Designing a nanobody against a bacterial DUF1499 protein

The target, a bacterial DUF1499 domain-containing protein or one domain of it: MSPVPTKLGVFFGYFKPCPDTPNCVSSQATRAGQKIDPISFAGVDRAIAYQVLSEVIAEMPRAEVLVSRIDYIHVEFRSFVFGFLDDTEFALNDTAGRIEVRSASRLGKGDGGTNRKRVEEIRTKFNAKINDLLKR

The starting nanobody: QVQLQESGGGLVQAGGSLRLSCAASGSISDDISVTWYRQAPGKQREWVATMFNNGLITYASSVEGRFTLSRDNAKNTVYLQMNSLKPEDTAVYYCNLVEEDDVYWGQGTQVTVSS

Predicted structure:
């Protein structure tokens, strides 16, 4: 089992940059192959967004939360096929109403699109829960 | 500093009921969200139910209709009423409280449902 990478977290508003490999996506990346949209919670209180995100993470398979704060969540995901570990980080920006995201594999260079697919699954579930909550 | 204490767990026969309590020590505002999670041995933590800081309450599909969240503000306590319990509800139940800029967890209370 791979150790948790050093220097994960948010420093001066930024995640650790993606390395020059296709197994990392970040909402703060500039390279098209690594860029992914942040998750929007505009018009929703950050505490609600935090809780909905936490519920979604608890519904995702093979997830272990390593850090959970109102403004930052770090989740370790285990890949089903190969058992590789991925780190997904969320930074909840209250002012902008968005969650910046970075998802990267600890080892190797490729991930078969796993990090991107996982973030998109989280976005879909997050949006569904937010939409259901707003209809009530 | 807020500390959370869960209580009300125990051994119960399938079909039975339990009421869990999550009591907060110290001063807390009314503007809080309270969530129950549960974790069975060797399994990942699972979301159960949330009372959001705007008063809305949501439940996981596996417990909806059987579990009910409520709050007693005078006692700084949130309750999870669990009816029609099933063996698959067996887990340690954890209370999570979110207050503006802080997140708190309890130590958990064991619920065991025998068939």
């Amino acid at each position: 089992m791979s150790p948790v990478p050093t220097k994960l977290g948010v420093f001066f508003g930024y995640f650790k940059p993606c390395p020059d490999t296709p197994n990392c996506v970040s909402s703060q990346a500039t390279r098209a192959g690594q860029k992914i949209d942040p998750i929007s919670f505009a018009g929703v209180d950050r505490a609600i967004a935090y809780q909905v995100l936490s519920e979604v993470i608890a519904e995702m398979p093979r997830a272990e939360v390593l850090v959970s704060r109102i403004d930052y969540i770090h989740v370790e995901f285990r890949s089903f096929v190969f058992g590789f570990l991925d780190d997904t980080e969320f930074a909840l920006n209250d002012t902008a109403g968005r969650i910046e995201v970075r998802s990267a594999s600890r080892l190797g260079k490729g991930d078969g699109g796993t990090n991107r697919k996982r973030v998109e699954e989280i976005r879909t579930k997050f949006n569904a829960k937010i939409n259901d909550l707003l209809k009530r | 500093q807020v500390q959370l204490q869960e209580s009300g767990g125990g051994l119960v026969q399938a079909g039975g009921s339990l009421r869990l309590s999550c009591a907060a020590s110290g001063s807390i505002s009314d503007d809080i969200s309270v969530t129950w999670y549960r974790q069975a041995p060797g399994k990942q933590r699972e979301w159960v139910a949330t009372m959001f800081n705007n008063g809305l309450i949501t439940y996981a599909s596996s417990v909806e209709g059987r579990f009910t969240l409520s709050r007693d503000n005078a006692k700084n306590t949130v309750y999870l009423q669990m009816n029609s319990l099933k063996p698959e509800d067996t887990a340690v139940y954890y209370c999570n409280l979110v207050e503006e800029d802080d997140v708190y967890w309890g130590q958990g209370t064991q619920v065991t449902v025998s068939s």

The site is largely helical. Target residues Arg46 to Glu59 form its middle, with Asp45 just before them, a loop and strand after them, and Asp132, Leu133 and Arg136 alongside. At the start, the binder's Thr35 and Tyr37 hydrogen-bond to target Gln51, its Trp47 and Thr50 to Glu55, and its Gln44 to backbone between Ala58 and Ala63. The binder's CDR2 loop lies against Ile48, Val52 and Leu133, and its CDR3 against Arg46, Ala47 and Tyr50.

All the structures and effects described here come from computer models, and none has been checked by experiment. Residues are numbered sequentially along each chain, not by an antibody scheme. Every edit is made in the binder, and each design is compared with its parent, the best design up to that point.

1. What happens when Ile57 in CDR2 goes to Leu? Predicted binding stays about the same. The isoleucine only grazes target Arg136, while the leucine hydrogen-bonds to it through the backbone. Such a bond needs no particular side chain, which may be why swapping these similar residues matters so little. The parent stays.

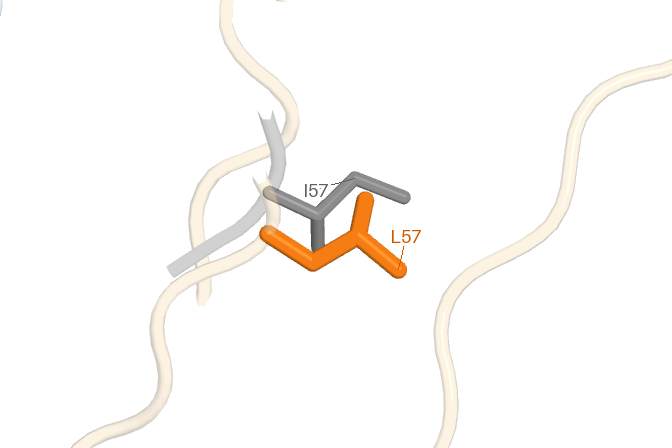
Ile57 to Leu, with no target residue near enough to draw; in the close-ups, old side chains are gray, new ones orange and target residues blue. Throughout, dashed lines are the polar contacts of just the one model drawn; the discussion ignores those that don't recur across predictions.

2. How does Val98 to Trp, in CDR3, fare? It is predicted to weaken binding greatly. Valine rests against target Ala47 and Tyr50, but with tryptophan the model finds no reliable placement for the nanobody. The likely reason is that a bulky double ring cannot fit where a small branched side chain sits. Val98 stays.

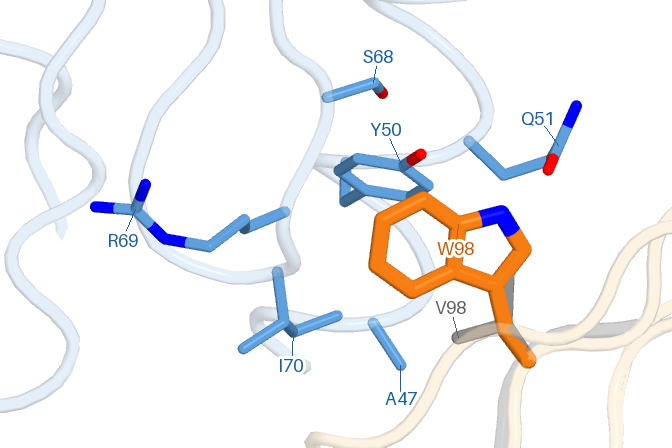
Val98 to Trp, laid onto the parent's pose, with target residues including Ala47, Tyr50, Gln51 and Ile70.

3. What about reversing a charge in CDR1, with Asp31 to Lys? This is predicted to strengthen binding. Neither side chain holds a lasting contact with the target, so the contacts do not explain the gain. Longer-range attraction to target Asp45 is possible, but only a guess. The design with Lys31 becomes the parent.

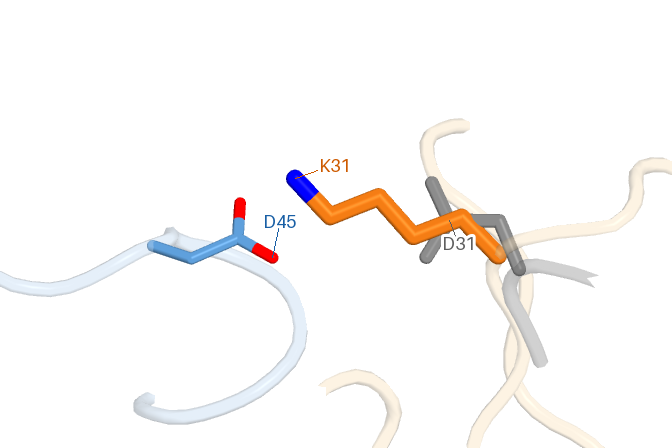
Asp31 to Lys, shown with target Asp45.

4. Does Asp101 to Tyr, in CDR3, make a difference? Hardly any, by the prediction. The aspartate forms a salt bridge with target Arg46, whereas tyrosine merely brushes Arg46 and Ile70. The neighboring binder residue, Glu100, gains a backbone hydrogen bond to Arg46, which may offset the lost charge pair. The edit is not carried forward.

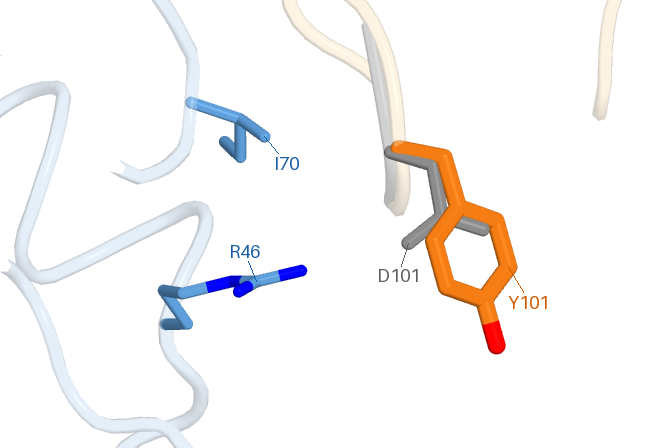
Asp101 to Tyr, shown with target Arg46 and Ile70.

5. Where does Phe52 to Gln, in CDR2, lead? To much weaker predicted binding. The phenyl ring nestles among target Ile48, Gln51, Val52 and Leu133, a mostly nonpolar patch. With glutamine, no convincing complex emerges. A flexible, polar side chain probably cannot cover that surface as a flat ring does. The parent keeps its phenylalanine.

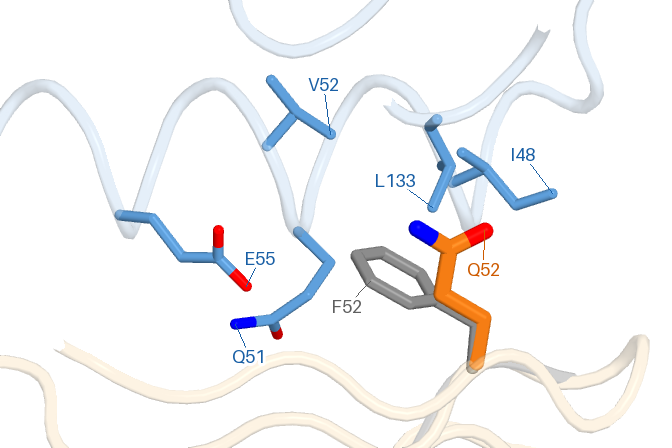
Phe52 to Gln, laid onto the parent's pose, with target Ile48, Gln51, Val52, Glu55 and Leu133.

6. What comes of pairing Ser33 to Asn, in CDR1, with Phe52 to Tyr? Together they are predicted to strengthen binding. Tyrosine keeps the ring's packing and adds a hydrogen bond to target Glu55, a natural partner for its hydroxyl. Asn33 lightly touches target Ala47, Ile48 and Gln51, where serine had no stable contact. Either edit could contribute, and the credit cannot be divided. Both pass into the new parent.

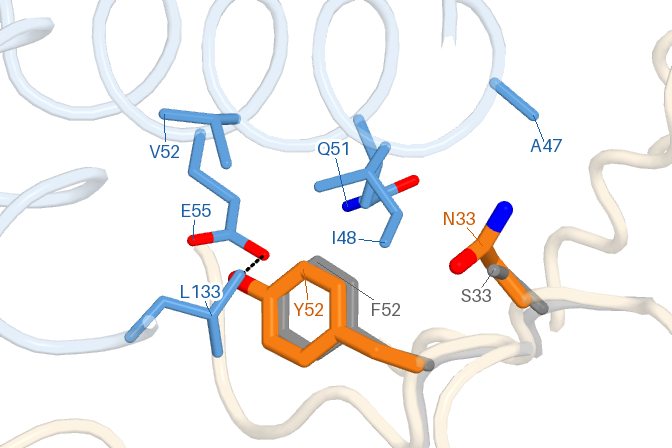
Ser33 to Asn and Phe52 to Tyr, shown with target Ala47, Ile48, Gln51, Val52, Glu55 and Leu133.

7. And Asp102 to Tyr, in CDR3? The model expects essentially unchanged binding. Both side chains only skim target Ile70, so the ring seems to find little to cover. Elsewhere, the binder's Asn33 gains a hydrogen bond to the backbone of target Ala47 and settles against Gln51, without evident benefit. Asp102 is retained.

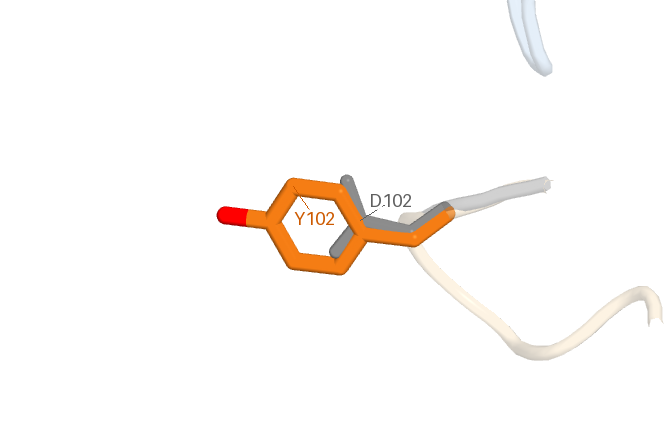
Asp102 to Tyr, with no target residue near enough to draw.

8. What does Thr58 to Asp do at the end of CDR2? Binding is predicted to strengthen. Threonine makes only glancing contact with target Leu133, while aspartate forms a salt bridge with Arg136. It also comes close to the like charge of target Asp132, but the attraction appears to outweigh that cost. Within the binder, Asn33 now packs against target Gln51 and Tyr52 against Glu55, while Tyr52 leaves Ile48 and Trp47 loses its hydrogen bond to Glu55. This design takes over as parent.

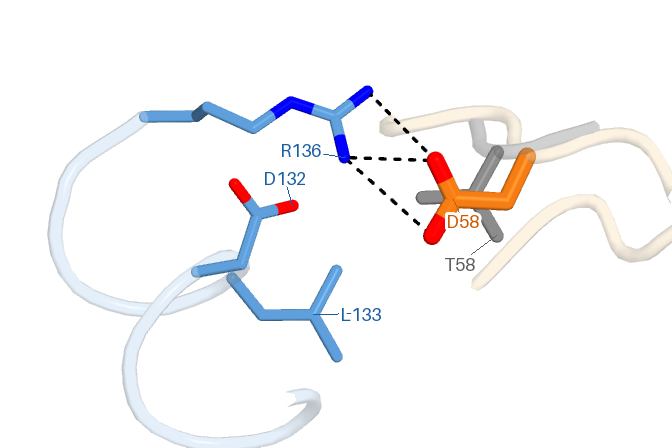
Thr58 to Asp, shown with target Asp132, Leu133 and Arg136.

9. Does Glu99 to Leu, in CDR3, move the result? Predicted binding holds about level. Either residue has only a faint touch on target Ala47 and Ile70, and the binder's Asn33 loses its packing against Gln51. A nonpolar side chain presumably earns little where it is hardly buried. The parent is unchanged.

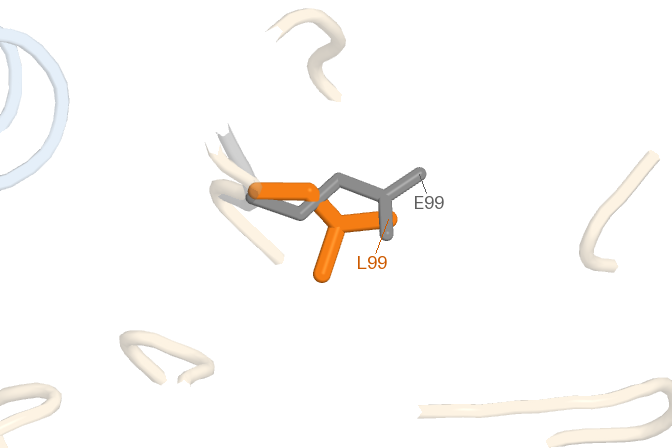
Glu99 to Leu, with no target residue near enough to draw.

10. What follows from Tyr52 to Asn? A large predicted loss of binding. Tyrosine lies against target Gln51, Val52, Glu55 and Leu133 and hydrogen-bonds to Glu55; the asparagine variant cannot be placed with confidence. Asparagine can make hydrogen bonds too, so this suggests that polarity is no substitute for the ring's reach and surface. Tyr52 stays.

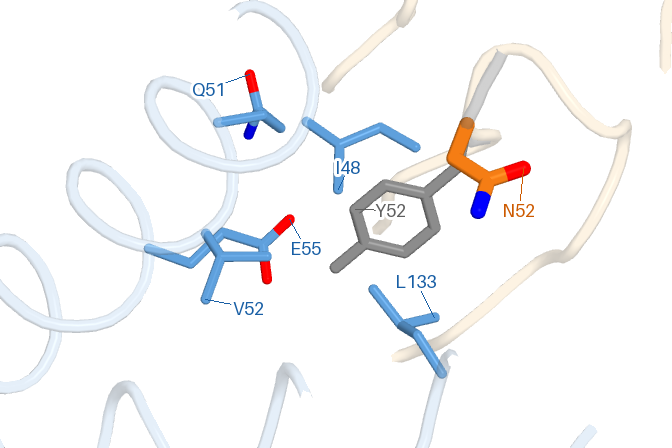
Tyr52 to Asn, laid onto the parent's pose, with target Ile48, Gln51, Val52, Glu55 and Leu133.

11. How about Ile32 to Tyr, in CDR1? The predicted effect on binding is negligible. Neither residue engages the target consistently, although the binder's Tyr52 regains its packing on target Ile48. An aromatic ring seems to offer nothing without a surface to meet. The edit is set aside.

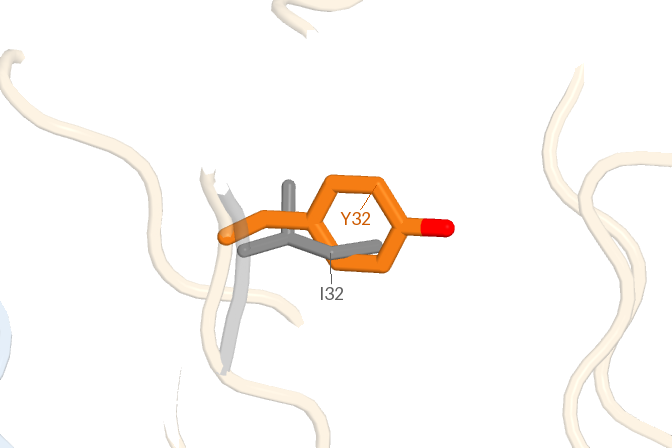
Ile32 to Tyr, with no target residue near enough to draw.

12. What if Asn33 to Ile comes together with Tyr52 to Ala? The pair is predicted to weaken binding sharply. In the parent, Asn33 rests on target Gln51 and Tyr52 spans the patch from Gln51 to Leu133; the variant has no dependable bound arrangement. Losing the ring is a plausible cause, given the earlier designs, but Ile33 may share the blame. Neither edit is kept.

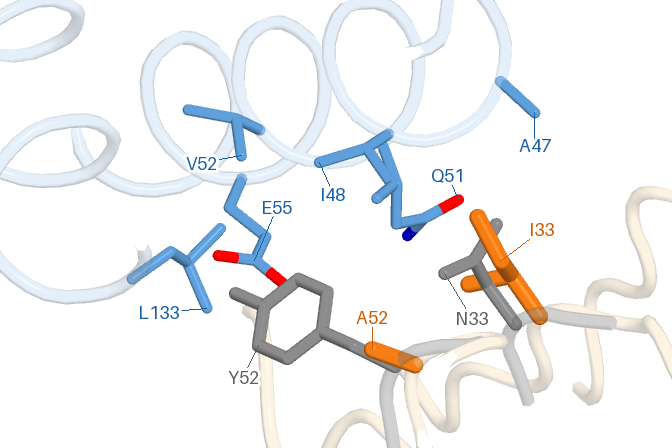
Asn33 to Ile and Tyr52 to Ala, shown with target Ala47, Ile48, Gln51, Val52, Glu55 and Leu133.

13. How does the model take Asn53 to Thr, in CDR2? It predicts weaker binding. Asparagine hydrogen-bonds to target Asp45 and packs against Ile48, while threonine keeps only a trace of the Ile48 contact. Threonine is also polar, but its hydroxyl sits closer to the backbone and probably cannot reach the carboxylate as the amide does. Asn53 remains.

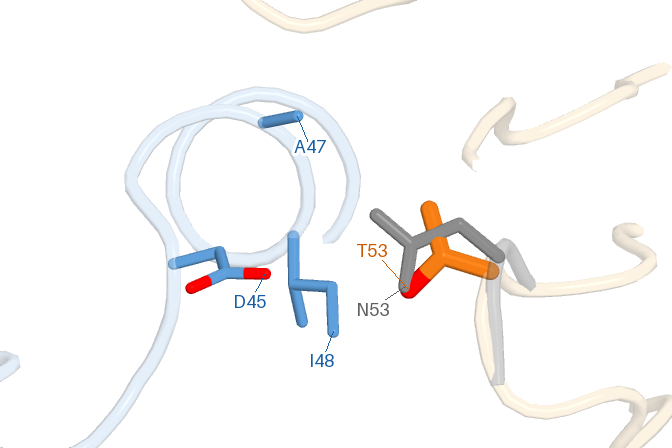
Asn53 to Thr, shown with target Asp45, Ala47 and Ile48.

14. What is the effect of Tyr52 to Val? Binding is predicted to weaken severely. Tyrosine's packing and its hydrogen bond to target Glu55 give way to a complex the model cannot settle on. Valine is nonpolar, yet it fares as badly as the amides did, which points to a need for the size and flat shape of an aromatic ring. The parent stands.

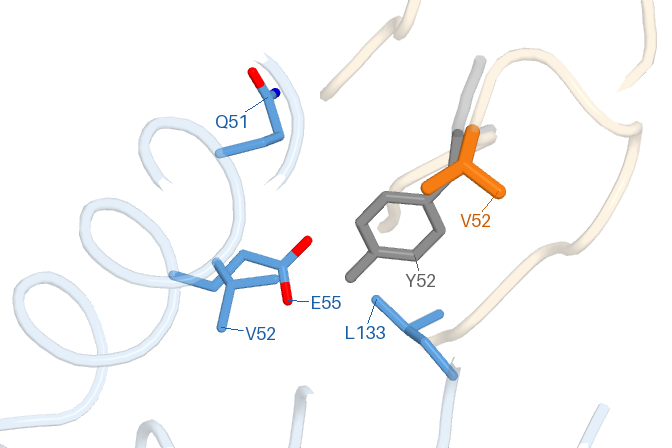
Tyr52 to Val, shown with target Gln51, Val52, Glu55 and Leu133.

15. What results from Asn33 to Leu combined with Glu100 to Arg, in CDR3? Predicted binding falls a long way. Leucine covers target Ala47 and Ile48 as well as Gln51, and Arg100 loses the glutamate's slight touch on Arg46 while still grazing Ala47 and Ile70. The whole nanobody shifts: its Thr50 no longer bonds to or packs against target Gln51, and its Tyr52 leaves Gln51 too. Crowding by leucine or repulsion between the arginines could be responsible, and this design cannot separate them. Both edits are dropped.

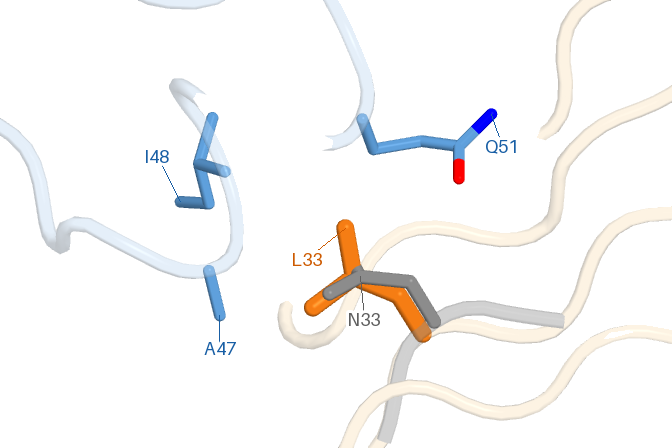
Asn33 to Leu, shown with target Ala47, Ile48 and Gln51.

16. What about Asp101 to Trp? This edit is predicted to weaken binding. The salt bridge to target Arg46 disappears and tryptophan just brushes Ile70, although the binder's Trp47 recovers its hydrogen bond to Glu55. Tyrosine here also gave up the bridge, with no clear penalty, but that design gained a backbone bond to Arg46. The difference may be that nothing replaces the hold on Arg46 this time. Asp101 is kept.

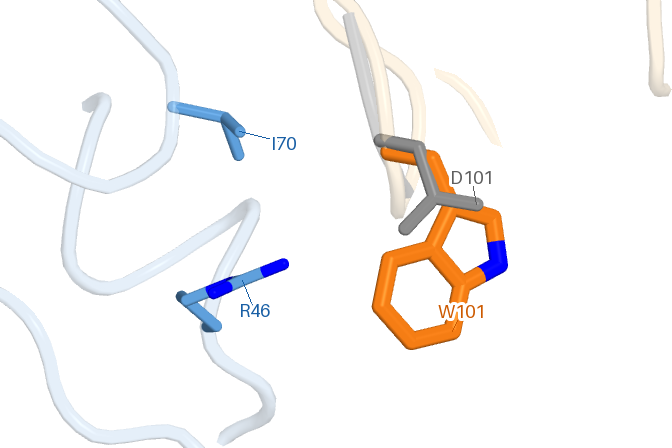
Asp101 to Trp, shown with target Arg46 and Ile70.

17. How does Asp58 to Ile turn out? Weaker binding is expected. Isoleucine packs against target Arg136 and removes the like charge beside Asp132, but it forfeits the salt bridge, and the binder's Ile57 loses its backbone hydrogen bond to Arg136. Since aspartate outranks both threonine and isoleucine, the negative charge is probably what counts here. The parent is retained.

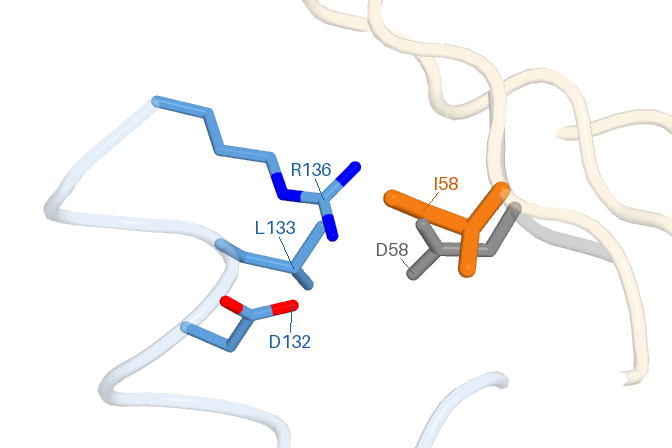
Asp58 to Ile, shown with target Asp132, Leu133 and Arg136.

The best design overall is the eighth, which carries Asp31 to Lys, Ser33 to Asn, Phe52 to Tyr and Thr58 to Asp. It is predicted to bind far more strongly than the starting nanobody, and its interface is modelled with confidence.

Its sequence: QVQLQESGGGLVQAGGSLRLSCAASGSISDKINVTWYRQAPGKQREWVATMYNNGLIDYASSVEGRFTLSRDNAKNTVYLQMNSLKPEDTAVYYCNLVEEDDVYWGQGTQVTVSS

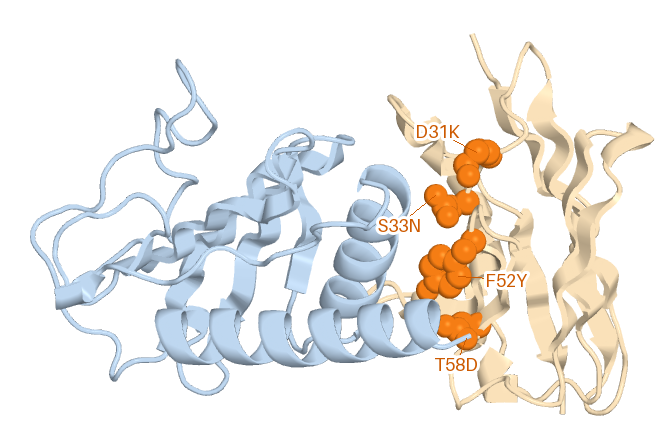
The whole final complex, with the target in pale blue, the binder in pale orange and the side chains that differ from the start as orange spheres.

What does this target want from a binder? Above all, the predictions favor an aromatic ring at binder position 52, over target Gln51, Val52 and Leu133, with tyrosine also able to bond to Glu55. They favor Asn53 facing target Asp45, an aspartate at 58 for Arg136, and a compact valine at 98 against Ala47 and Tyr50. Asp101 pairs with target Arg46, though tyrosine does about as well there. Lys31 is favored for reasons the contacts leave open, and Asn33 is supported only in company with Tyr52.

Around these, the binder's Thr35, Tyr37 and Thr50 hydrogen-bond to target Gln51, Thr50 also to Glu55, and Gln44 to the target backbone. Its Trp47, Leu56 and Val103 add packing. None of these was varied, so their importance is inferred from the modelled structure alone.

The predictions argue against a small or amide side chain at 52, tryptophan at 98 or 101, threonine at 53, giving up the charge at 58, and combining Leu33 with Arg100. They show little to gain from the replacements tried at 32, 57, 99 and 102, where the side chains meet the target lightly or not at all.